Mutating a nanobody against a Microbacterium EAL domain-containing protein

Target, the EAL domain-containing protein from Microbacterium: MLPADELAADLREAVRHGDLFAVFQPLIDLATGRIVAVEGLCRWKRDHGGLVTPDTFIPLAEKLGLIHEVGRFMLDECLAAVDHWRSAGTPLDVSVNVSPTQLAAESFSTYVREELSRRELTASALTIEITESLPMPDIAAIVPRLNRLLALGIGVSLDDYGTGHASVDRLESIPVSELKLDRSLIQGDSRQVMRELIVAVERARERGLRIVAEGIETQAHLTLARDLRCD

Starting nanobody, numbered sequentially along the chain: EVQLVESGGGLVQAGGSLRLSCAASGRTDSIHSMGWFRQAPGKERTFVARIKWFSGRTYYADSVKGRFTISRDNAKNTVYLQMNSLKPEDTAIYYCAARAYHDDNSLKDYWGQGTQVTVSS

Backbone model:
Amino acid sequence: MLPADELAADLREAVRHGDLFAVFQPLIDLATGRIVAVEGLCRWKRDHGGLVTPDTFIPLAEKLGLIHEVGRFMLDECLAAVDHWRSAGTPLDVSVNVSPTQLAAESFSTYVREELSRRELTASALTIEITESLPMPDIAAIVPRLNRLLALGIGVSLDDYGTGHASVDRLESIPVSELKLDRSLIQGDSRQVMRELIVAVERARERGLRIVAEGIETQAHLTLARDLRCD
Amino acid sequence: EVQLVESGGGLVQAGGSLRLSCAASGRTDSIHSMGWFRQAPGKERTFVARIKWFSGRTYYADSVKGRFTISRDNAKNTVYLQMNSLKPEDTAIYYCAARAYHDDNSLKDYWGQGTQVTVSS
């Protein structure tokens, strides 16, 4: 394992030289079986050490003040890919993970609006994902930003629901258009987990949110997602 | 698998220009980015320039900013490096590199054989 100082220097170099890359994970409509969207995921492959997980390098990018450049790179790559697929006859929507630091910058929403317009993409082609792990005070600071994105027609998704920080109360306090159920809720088999799922789905339905299930790996997981009426 | 073929190297006087080309073949629909690295005699290989395939964003080492320009022709799966105002310290073997998706969702790095650029004073 590399020392933190050496990893920080490597990350600065990687951002400066464009070493980060995007991979895309498909989102499947359960009713039709078709791929309807993709999630853009940031990856970093180091010259000498293999892949570094986002869980490691994203917090480091925030600490180093690099998160805006990383975020803009990801937005550019995701929108360019969507535009490319549309031109090739494969229209897909895209989701991009965005940090609170990026959302706090006024330039973020302006840049998003300009890029969507320049590419002639509808705002609904883009969904911004935020993690449920945000502390409650940070949520209050970003609510006006999220409302602005929703007003533009851009999707807002609450990611990683069920990892310990999210609650039904938090779901109700955040302006979103989509809820992503974490794999721990989908793959859990206790009656407590099932009750939590049912409550979360009911609250999301009351708000008209799109519901996405992560971590479907077995027939049992798929059956559960269908029983919950996930989209 | 991606194969890379460089061309355009040679001998040039200081202040002159060269244009390098790198054509990709094979599974080119999986290419994420392409770029150039160089290796001077007795030194390690260093980054020169990179271009992202979808977005077209370009990146340059500080030592070449303003003098070198990377560009791409996605239809021909070819990347170019326009080198202007060449200096003797630009003398090196220039390697084309590609980063492409593999079947197991991993990214693989591919390298060309290199082309010599020599800048005389």

Every structure and binding outcome here was a computed prediction, not a measurement.

1. The binder's lysine 52, in CDR2, was changed to tyrosine, and all told, the variant was predicted to bind far more weakly. The lysine had hydrogen-bonded to the backbone of target Gly18 and Leu20 while lying against Gly18, Phe73 and Glu77. With tyrosine, no reliable complex emerged. A rigid ring probably could not replace a slender chain delivering an amine to backbone carbonyls. Lys52 stayed.

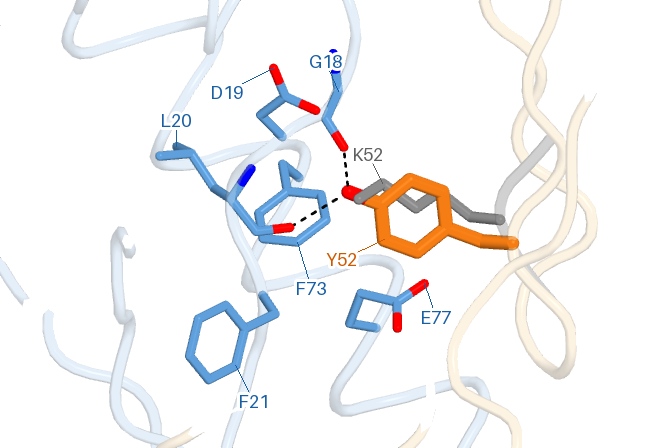
Lysine 52 to tyrosine, with the old side chain gray, the new one orange, and target residues including Gly18, Leu20, Phe73 and Glu77 blue. These views use one predicted model apiece and draw its polar contacts as dashes; the discussion ignores those that don't recur across predictions.

2. Introduced together, histidine 32 to methionine in CDR1 and tyrosine 59 to valine in CDR2 severely compromised the predicted affinity. His32 had hydrogen-bonded to the backbone of target Ala22, and Tyr59 had covered target His17 and Gly18. The variant could not be placed with confidence. Valine may have been too short to replace the ring, but the two effects could not be separated, and both mutations were dropped.

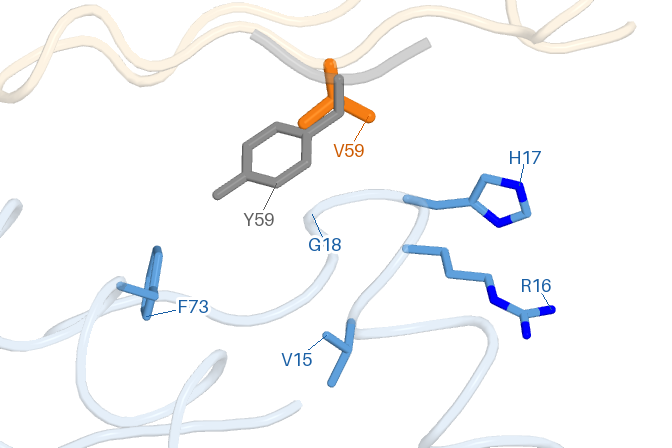
Tyrosine 59 to valine, with target Arg16, His17, Gly18 and Phe73.

3. When phenylalanine 54 to serine and arginine 57 to glutamate in CDR2 were applied with tyrosine 101 to leucine in CDR3, binding was expected to weaken greatly. Phe54 had rested on target Ala80, Ala81 and His84, Arg57 had formed a salt bridge with target Asp76, and Tyr101 had touched target Val23. The new binding geometry was uncertain. Lost nonpolar surface or an acid facing Asp76 could each have contributed. None was kept.

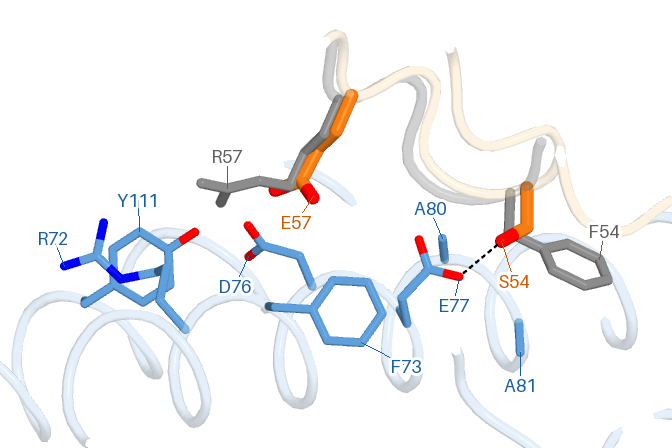
Phenylalanine 54 to serine and arginine 57 to glutamate, with target Asp76, Glu77, Ala80 and Ala81.

4. The complex with serine 55 to threonine, in CDR2, was modeled as less tight than that of the parent sequence. Ser55 had sat against target Asp76 and hydrogen-bonded to target Glu77 through both backbone and side chain. Threonine preserved the hydroxyl, so its extra methyl may have crowded the target helix, though there was no dependable structure to check this against. Serine was retained.

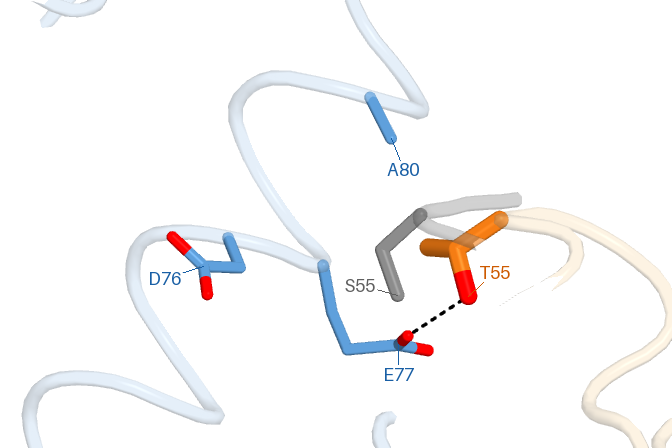
Serine 55 to threonine, with target Asp76, Glu77 and Ala80.

5. All told, the tyrosine 101 to phenylalanine variant was predicted to bind about as well as the parent sequence. The ring still met target Val23 and also reached target Phe21, while binder Lys52 lost its packing against target Glu77. The hydroxyl therefore seemed dispensable in this background, but removing it brought no clear gain, and Tyr101 stayed.

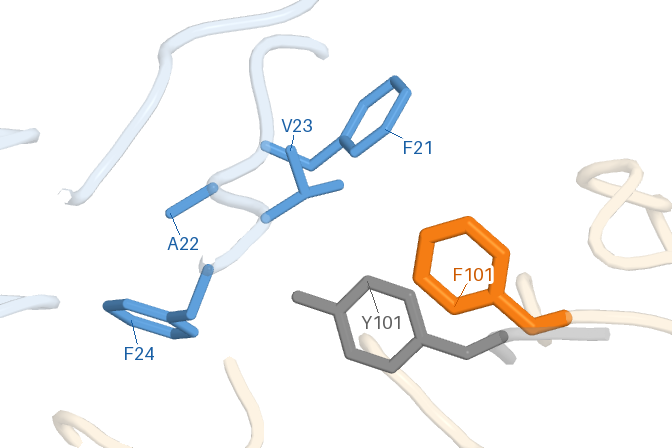
Tyrosine 101 to phenylalanine, with target Phe21, Ala22, Val23 and Phe24.

6. Introduced into the binder, serine 55 to asparagine gave a much lower computed affinity. No trustworthy arrangement was found to show what became of serine's contacts with target Asp76 and Glu77. Asparagine, like threonine, offered hydrogen bonding on a larger side chain, so limited space was a plausible explanation for both results. The mutation was discarded.

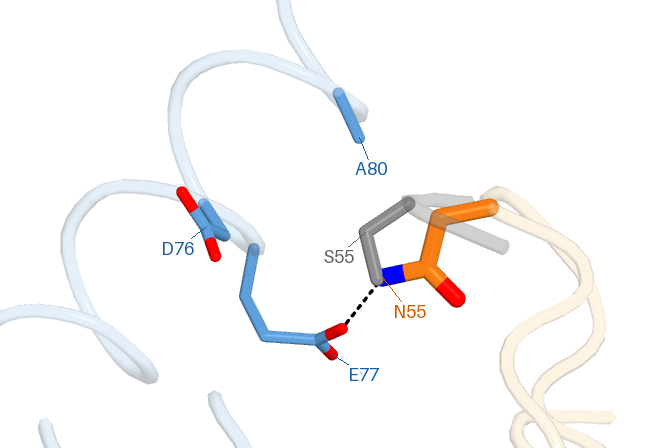
Serine 55 to asparagine, with target Asp76, Glu77 and Ala80.

7. When leucine 107 to valine was applied in CDR3, binding was predicted to strengthen. Valine stayed on target Phe21, although the hydrogen bond from this position's backbone to target Lys45 disappeared. Elsewhere, binder Asp109 gained a salt bridge to Lys45, and binder His32 lost its bond to target Ala22. The shorter side chain may have let the loop settle more favorably. This variant became the parent sequence.

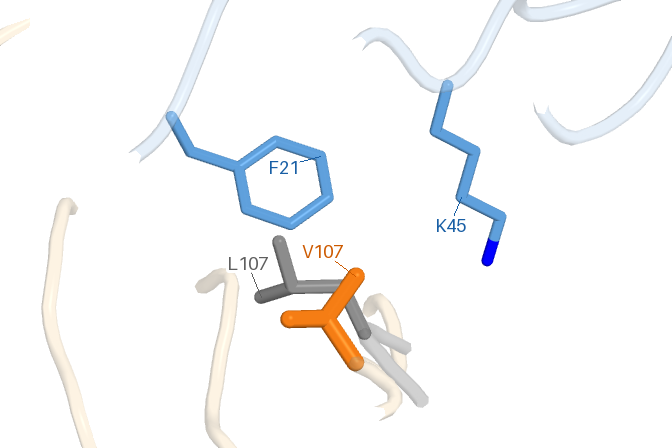
Leucine 107 to valine, with target Phe21 and Lys45.

8. The complex with tyrosine 59 to arginine was modeled as far less tight than that of the parent sequence. Tyrosine had lain over target His17 and Gly18, whereas the arginine variant had no well-defined placement. A flat ring probably suited the backbone left exposed at that glycine better than a flexible, charged chain, a reading also consistent with the valine in trial 2. Tyr59 was kept.

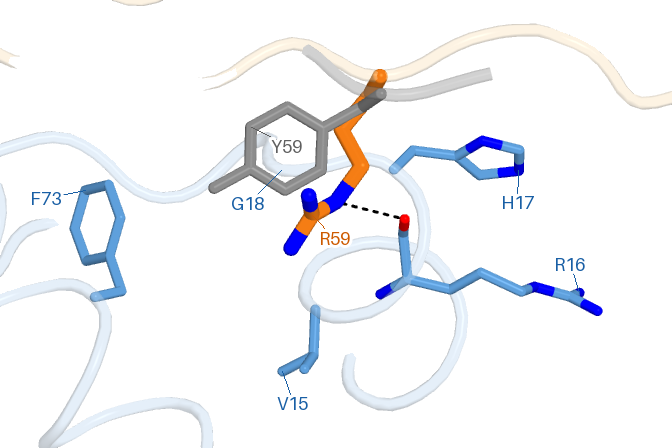
Tyrosine 59 to arginine, with target Arg16, His17, Gly18 and Phe73.

9. The variant combining histidine 32 to isoleucine with aspartate 104 to serine, in CDR3, was predicted overall to bind more strongly. Ile32 leaned on target Phe21, as His32 did in the parent sequence, and neither residue at 104 held a lasting contact. The salt bridge from binder Asp109 to target Lys45 was lost. Isoleucine might have been a better nonpolar partner for Phe21, but the contacts did not explain the gain. Both mutations were carried forward.

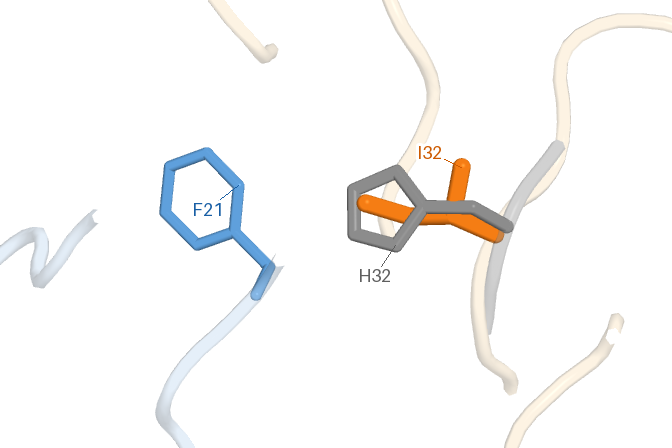
Histidine 32 to isoleucine, with target Phe21.

10. Introduced into CDR3, arginine 99 to lysine lowered the predicted affinity. Arginine had engaged target Asp19 through both a salt bridge and a hydrogen bond to its backbone, and had also touched target Phe21. Lysine preserved only the salt bridge. Positive charge alone was apparently no substitute for the reach and hydrogen bonding of the broad guanidinium group, and Arg99 remained.

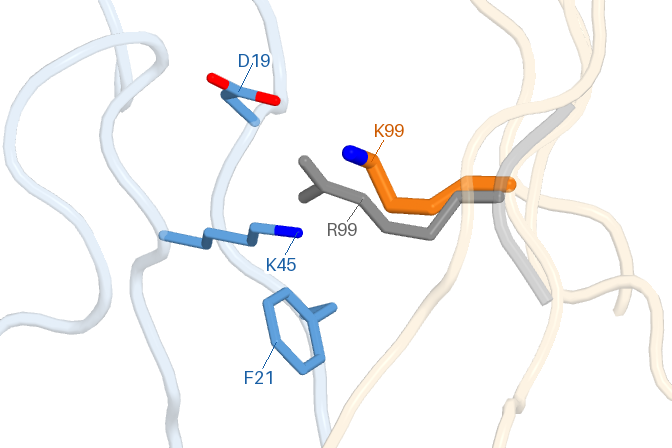
Arginine 99 to lysine, with target Asp19, Phe21 and Lys45.

11. When arginine 57 to phenylalanine was applied with tyrosine 101 to histidine and aspartate 109 to glycine, both in CDR3, binding was expected to weaken sharply. Phe57 lay against target Asp76 without the former salt bridge. His101 still touched target Val23 but lacked the bond that Tyr101 had by then formed to the backbone of target Ala22. Asp109 had only grazed target Lys45, and glycine made no stable contact. Lost polar bonds or a floppier loop could have been responsible, and all three mutations were dropped.

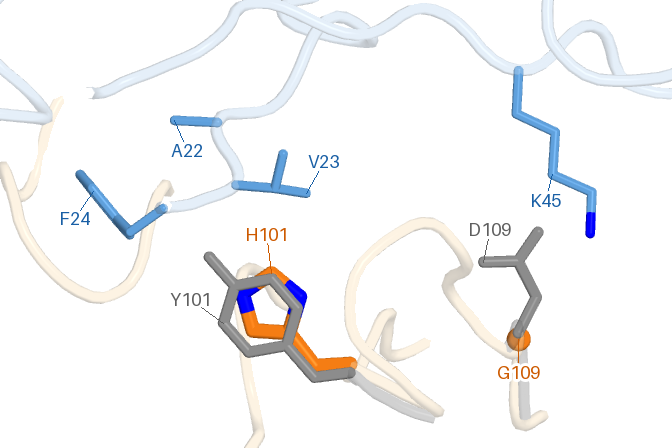
Tyrosine 101 to histidine and aspartate 109 to glycine, with target Ala22, Val23 and Lys45.

12. The complex with phenylalanine 54 to leucine was modeled as tighter than that of the parent sequence. Leucine kept the contacts with target Ala81 and His84 and gave up the one with Ala80. Since nothing new was contacted, the likely benefit was a more comfortable fit of a smaller, still hydrophobic side chain against the helix. Leu54 joined the parent sequence.

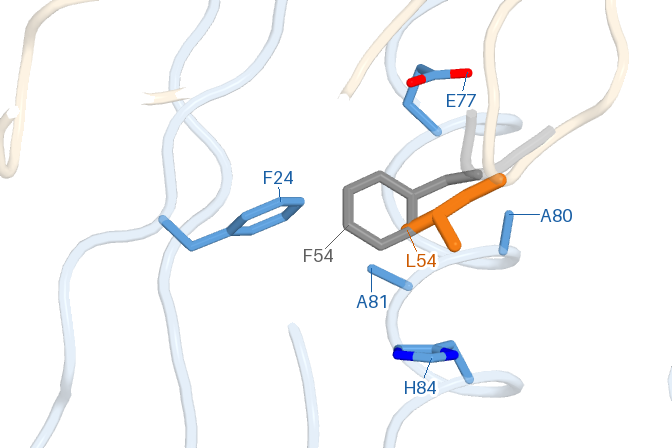
Phenylalanine 54 to leucine, with target Ala80, Ala81 and His84.

13. All told, the arginine 99 to tyrosine variant was predicted to bind more weakly. Tyrosine settled against target Phe21 but lost both the salt bridge to target Asp19 and the hydrogen bond to its backbone. Lysine had also lacked that hydrogen bond, suggesting that it was an important part of what arginine supplied. The parent sequence was unchanged.

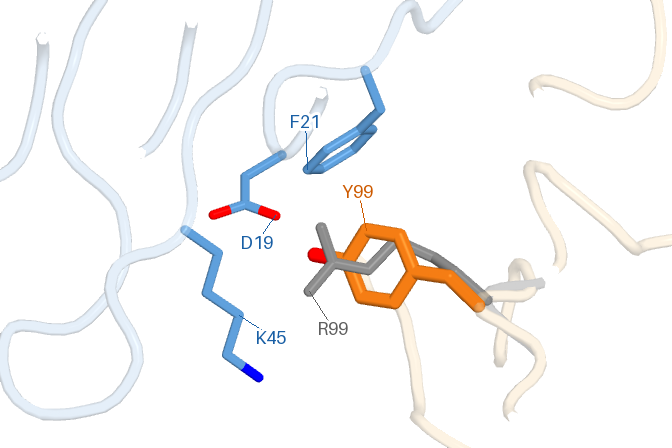
Arginine 99 to tyrosine, with target Asp19, Phe21 and Lys45.

14. Introduced together into CDR3, histidine 102 to isoleucine, serine 104 to tryptophan and serine 106 to aspartate improved the computed affinity. Ser104 had merely brushed target Val23, whereas tryptophan spread across target Val23, Gln25 and His221. Position 106, previously unengaged, now formed a salt bridge with target Lys45 and touched target Leu51. Position 102 had no persistent contact before or after. Binder Asn105 also gained a hydrogen bond to target Arg43, and binder Arg57 reached target Phe73. The wider footprint probably helped, though no mutation was tested alone. All three were carried forward.

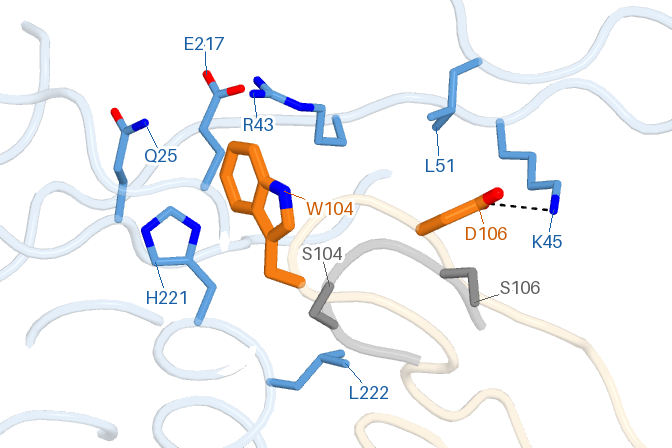
Serine 104 to tryptophan and serine 106 to aspartate, with target Gln25, Lys45, Leu51 and His221.

15. When isoleucine 32 to leucine was applied, binding was predicted to remain about the same. Either isomer rested on target Phe21, so the exact branching seemed to matter little. A salt bridge appeared between binder Asp62 and target Arg16 without an evident net benefit, and Ile32 stayed.

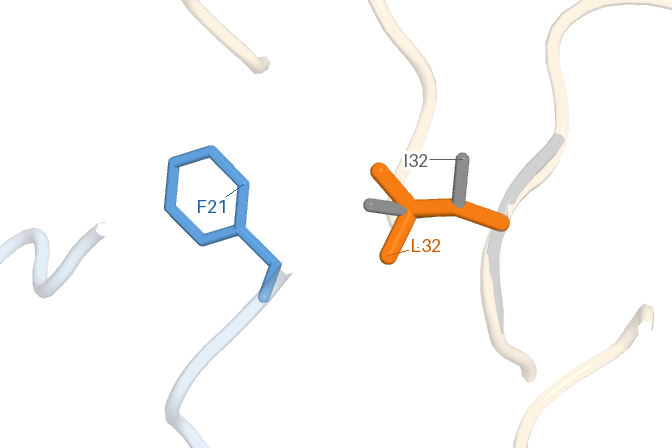
Isoleucine 32 to leucine, with target Phe21.

16. The complex with aspartate 29 to asparagine, in CDR1, was modeled as about as tight as that of the parent sequence. Aspartate had lain against target Arg229 without forming a salt bridge, which may explain why its charge was expendable. Asparagine kept that contact and added target Cys230. The mutation was not adopted.

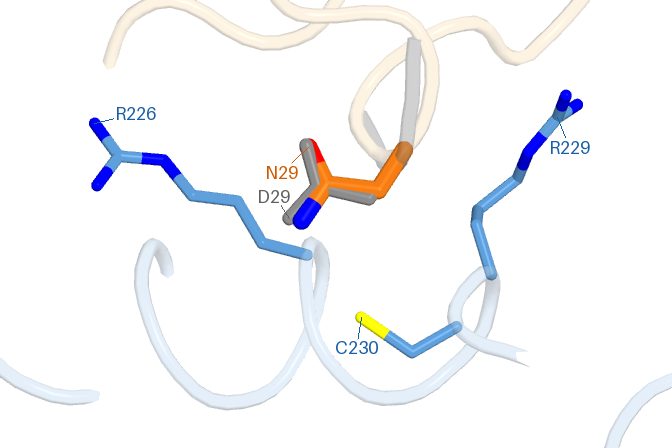
Aspartate 29 to asparagine, with target Arg226, Arg229 and Cys230.

17. On balance, the arginine 57 to glutamine variant was predicted to bind much like the parent sequence. Glutamine lost the salt bridge to target Asp76 but lay against Phe73 and Asp76 and hydrogen-bonded to target Glu77 and the Phe73 backbone. Binder Ser55 no longer touched Asp76. The new hydrogen bonds plausibly compensated for the missing charge pair. Arg57 was retained.

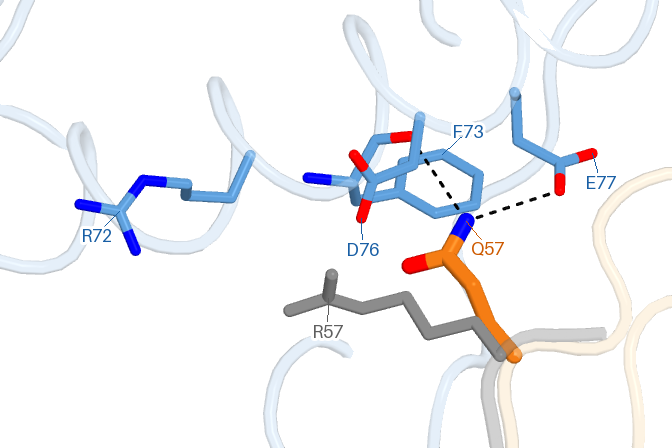
Arginine 57 to glutamine, with target Phe73, Asp76 and Glu77.

The best design overall came from trial 14 and was predicted to bind far more strongly than the start, with a confidently modeled interface. Its net mutations were histidine 32 to isoleucine, phenylalanine 54 to leucine, histidine 102 to isoleucine, aspartate 104 to tryptophan, serine 106 to aspartate and leucine 107 to valine.

Final sequence: EVQLVESGGGLVQAGGSLRLSCAASGRTDSIISMGWFRQAPGKERTFVARIKWLSGRTYYADSVKGRFTISRDNAKNTVYLQMNSLKPEDTAIYYCAARAYIDWNDVKDYWGQGTQVTVSS

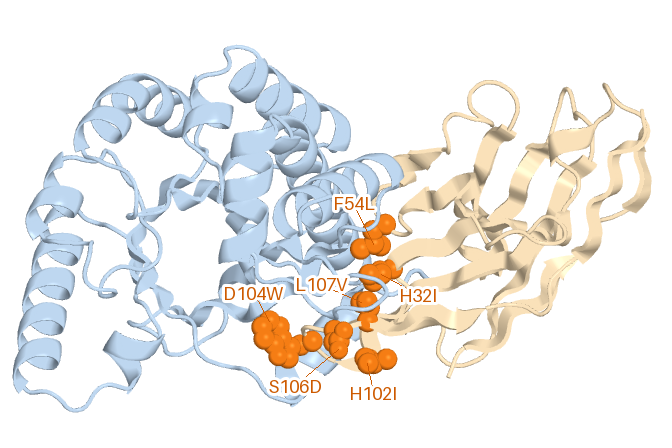
The whole final complex, with the target pale blue, the binder pale orange, and side chains that differ from the start as orange spheres.

Around the target's His17 to Leu20 segment, the predictions favored binder Lys52 and Arg99 for bonding to the backbone, and the ring of Tyr59 for covering it. Binder Phe47 and Arg50 also contacted this segment but were never varied. Against the target helix from Phe73 to His84, they favored a medium-sized hydrophobic leucine at binder position 54, a small serine at 55, and a long hydrogen-bond donor, arginine or glutamine, at 57.

Over target Phe21 and Val23, the favored binder residues were isoleucine or leucine at 32, valine at 107, and tyrosine or phenylalanine at 101. A large aromatic at 104 and an acid at 106 facing target Lys45 were favored as part of a set with Ile102.

The predictions argued against enlarging binder Ser55, putting tyrosine at 52 or arginine at 59, and exchanging Arg99 for charge alone or packing alone. Methionine at 32, serine at 54, glutamate or phenylalanine at 57, valine at 59, leucine or histidine at 101 and glycine at 109 appeared only in unfavorable combinations, so their individual costs remained unknown.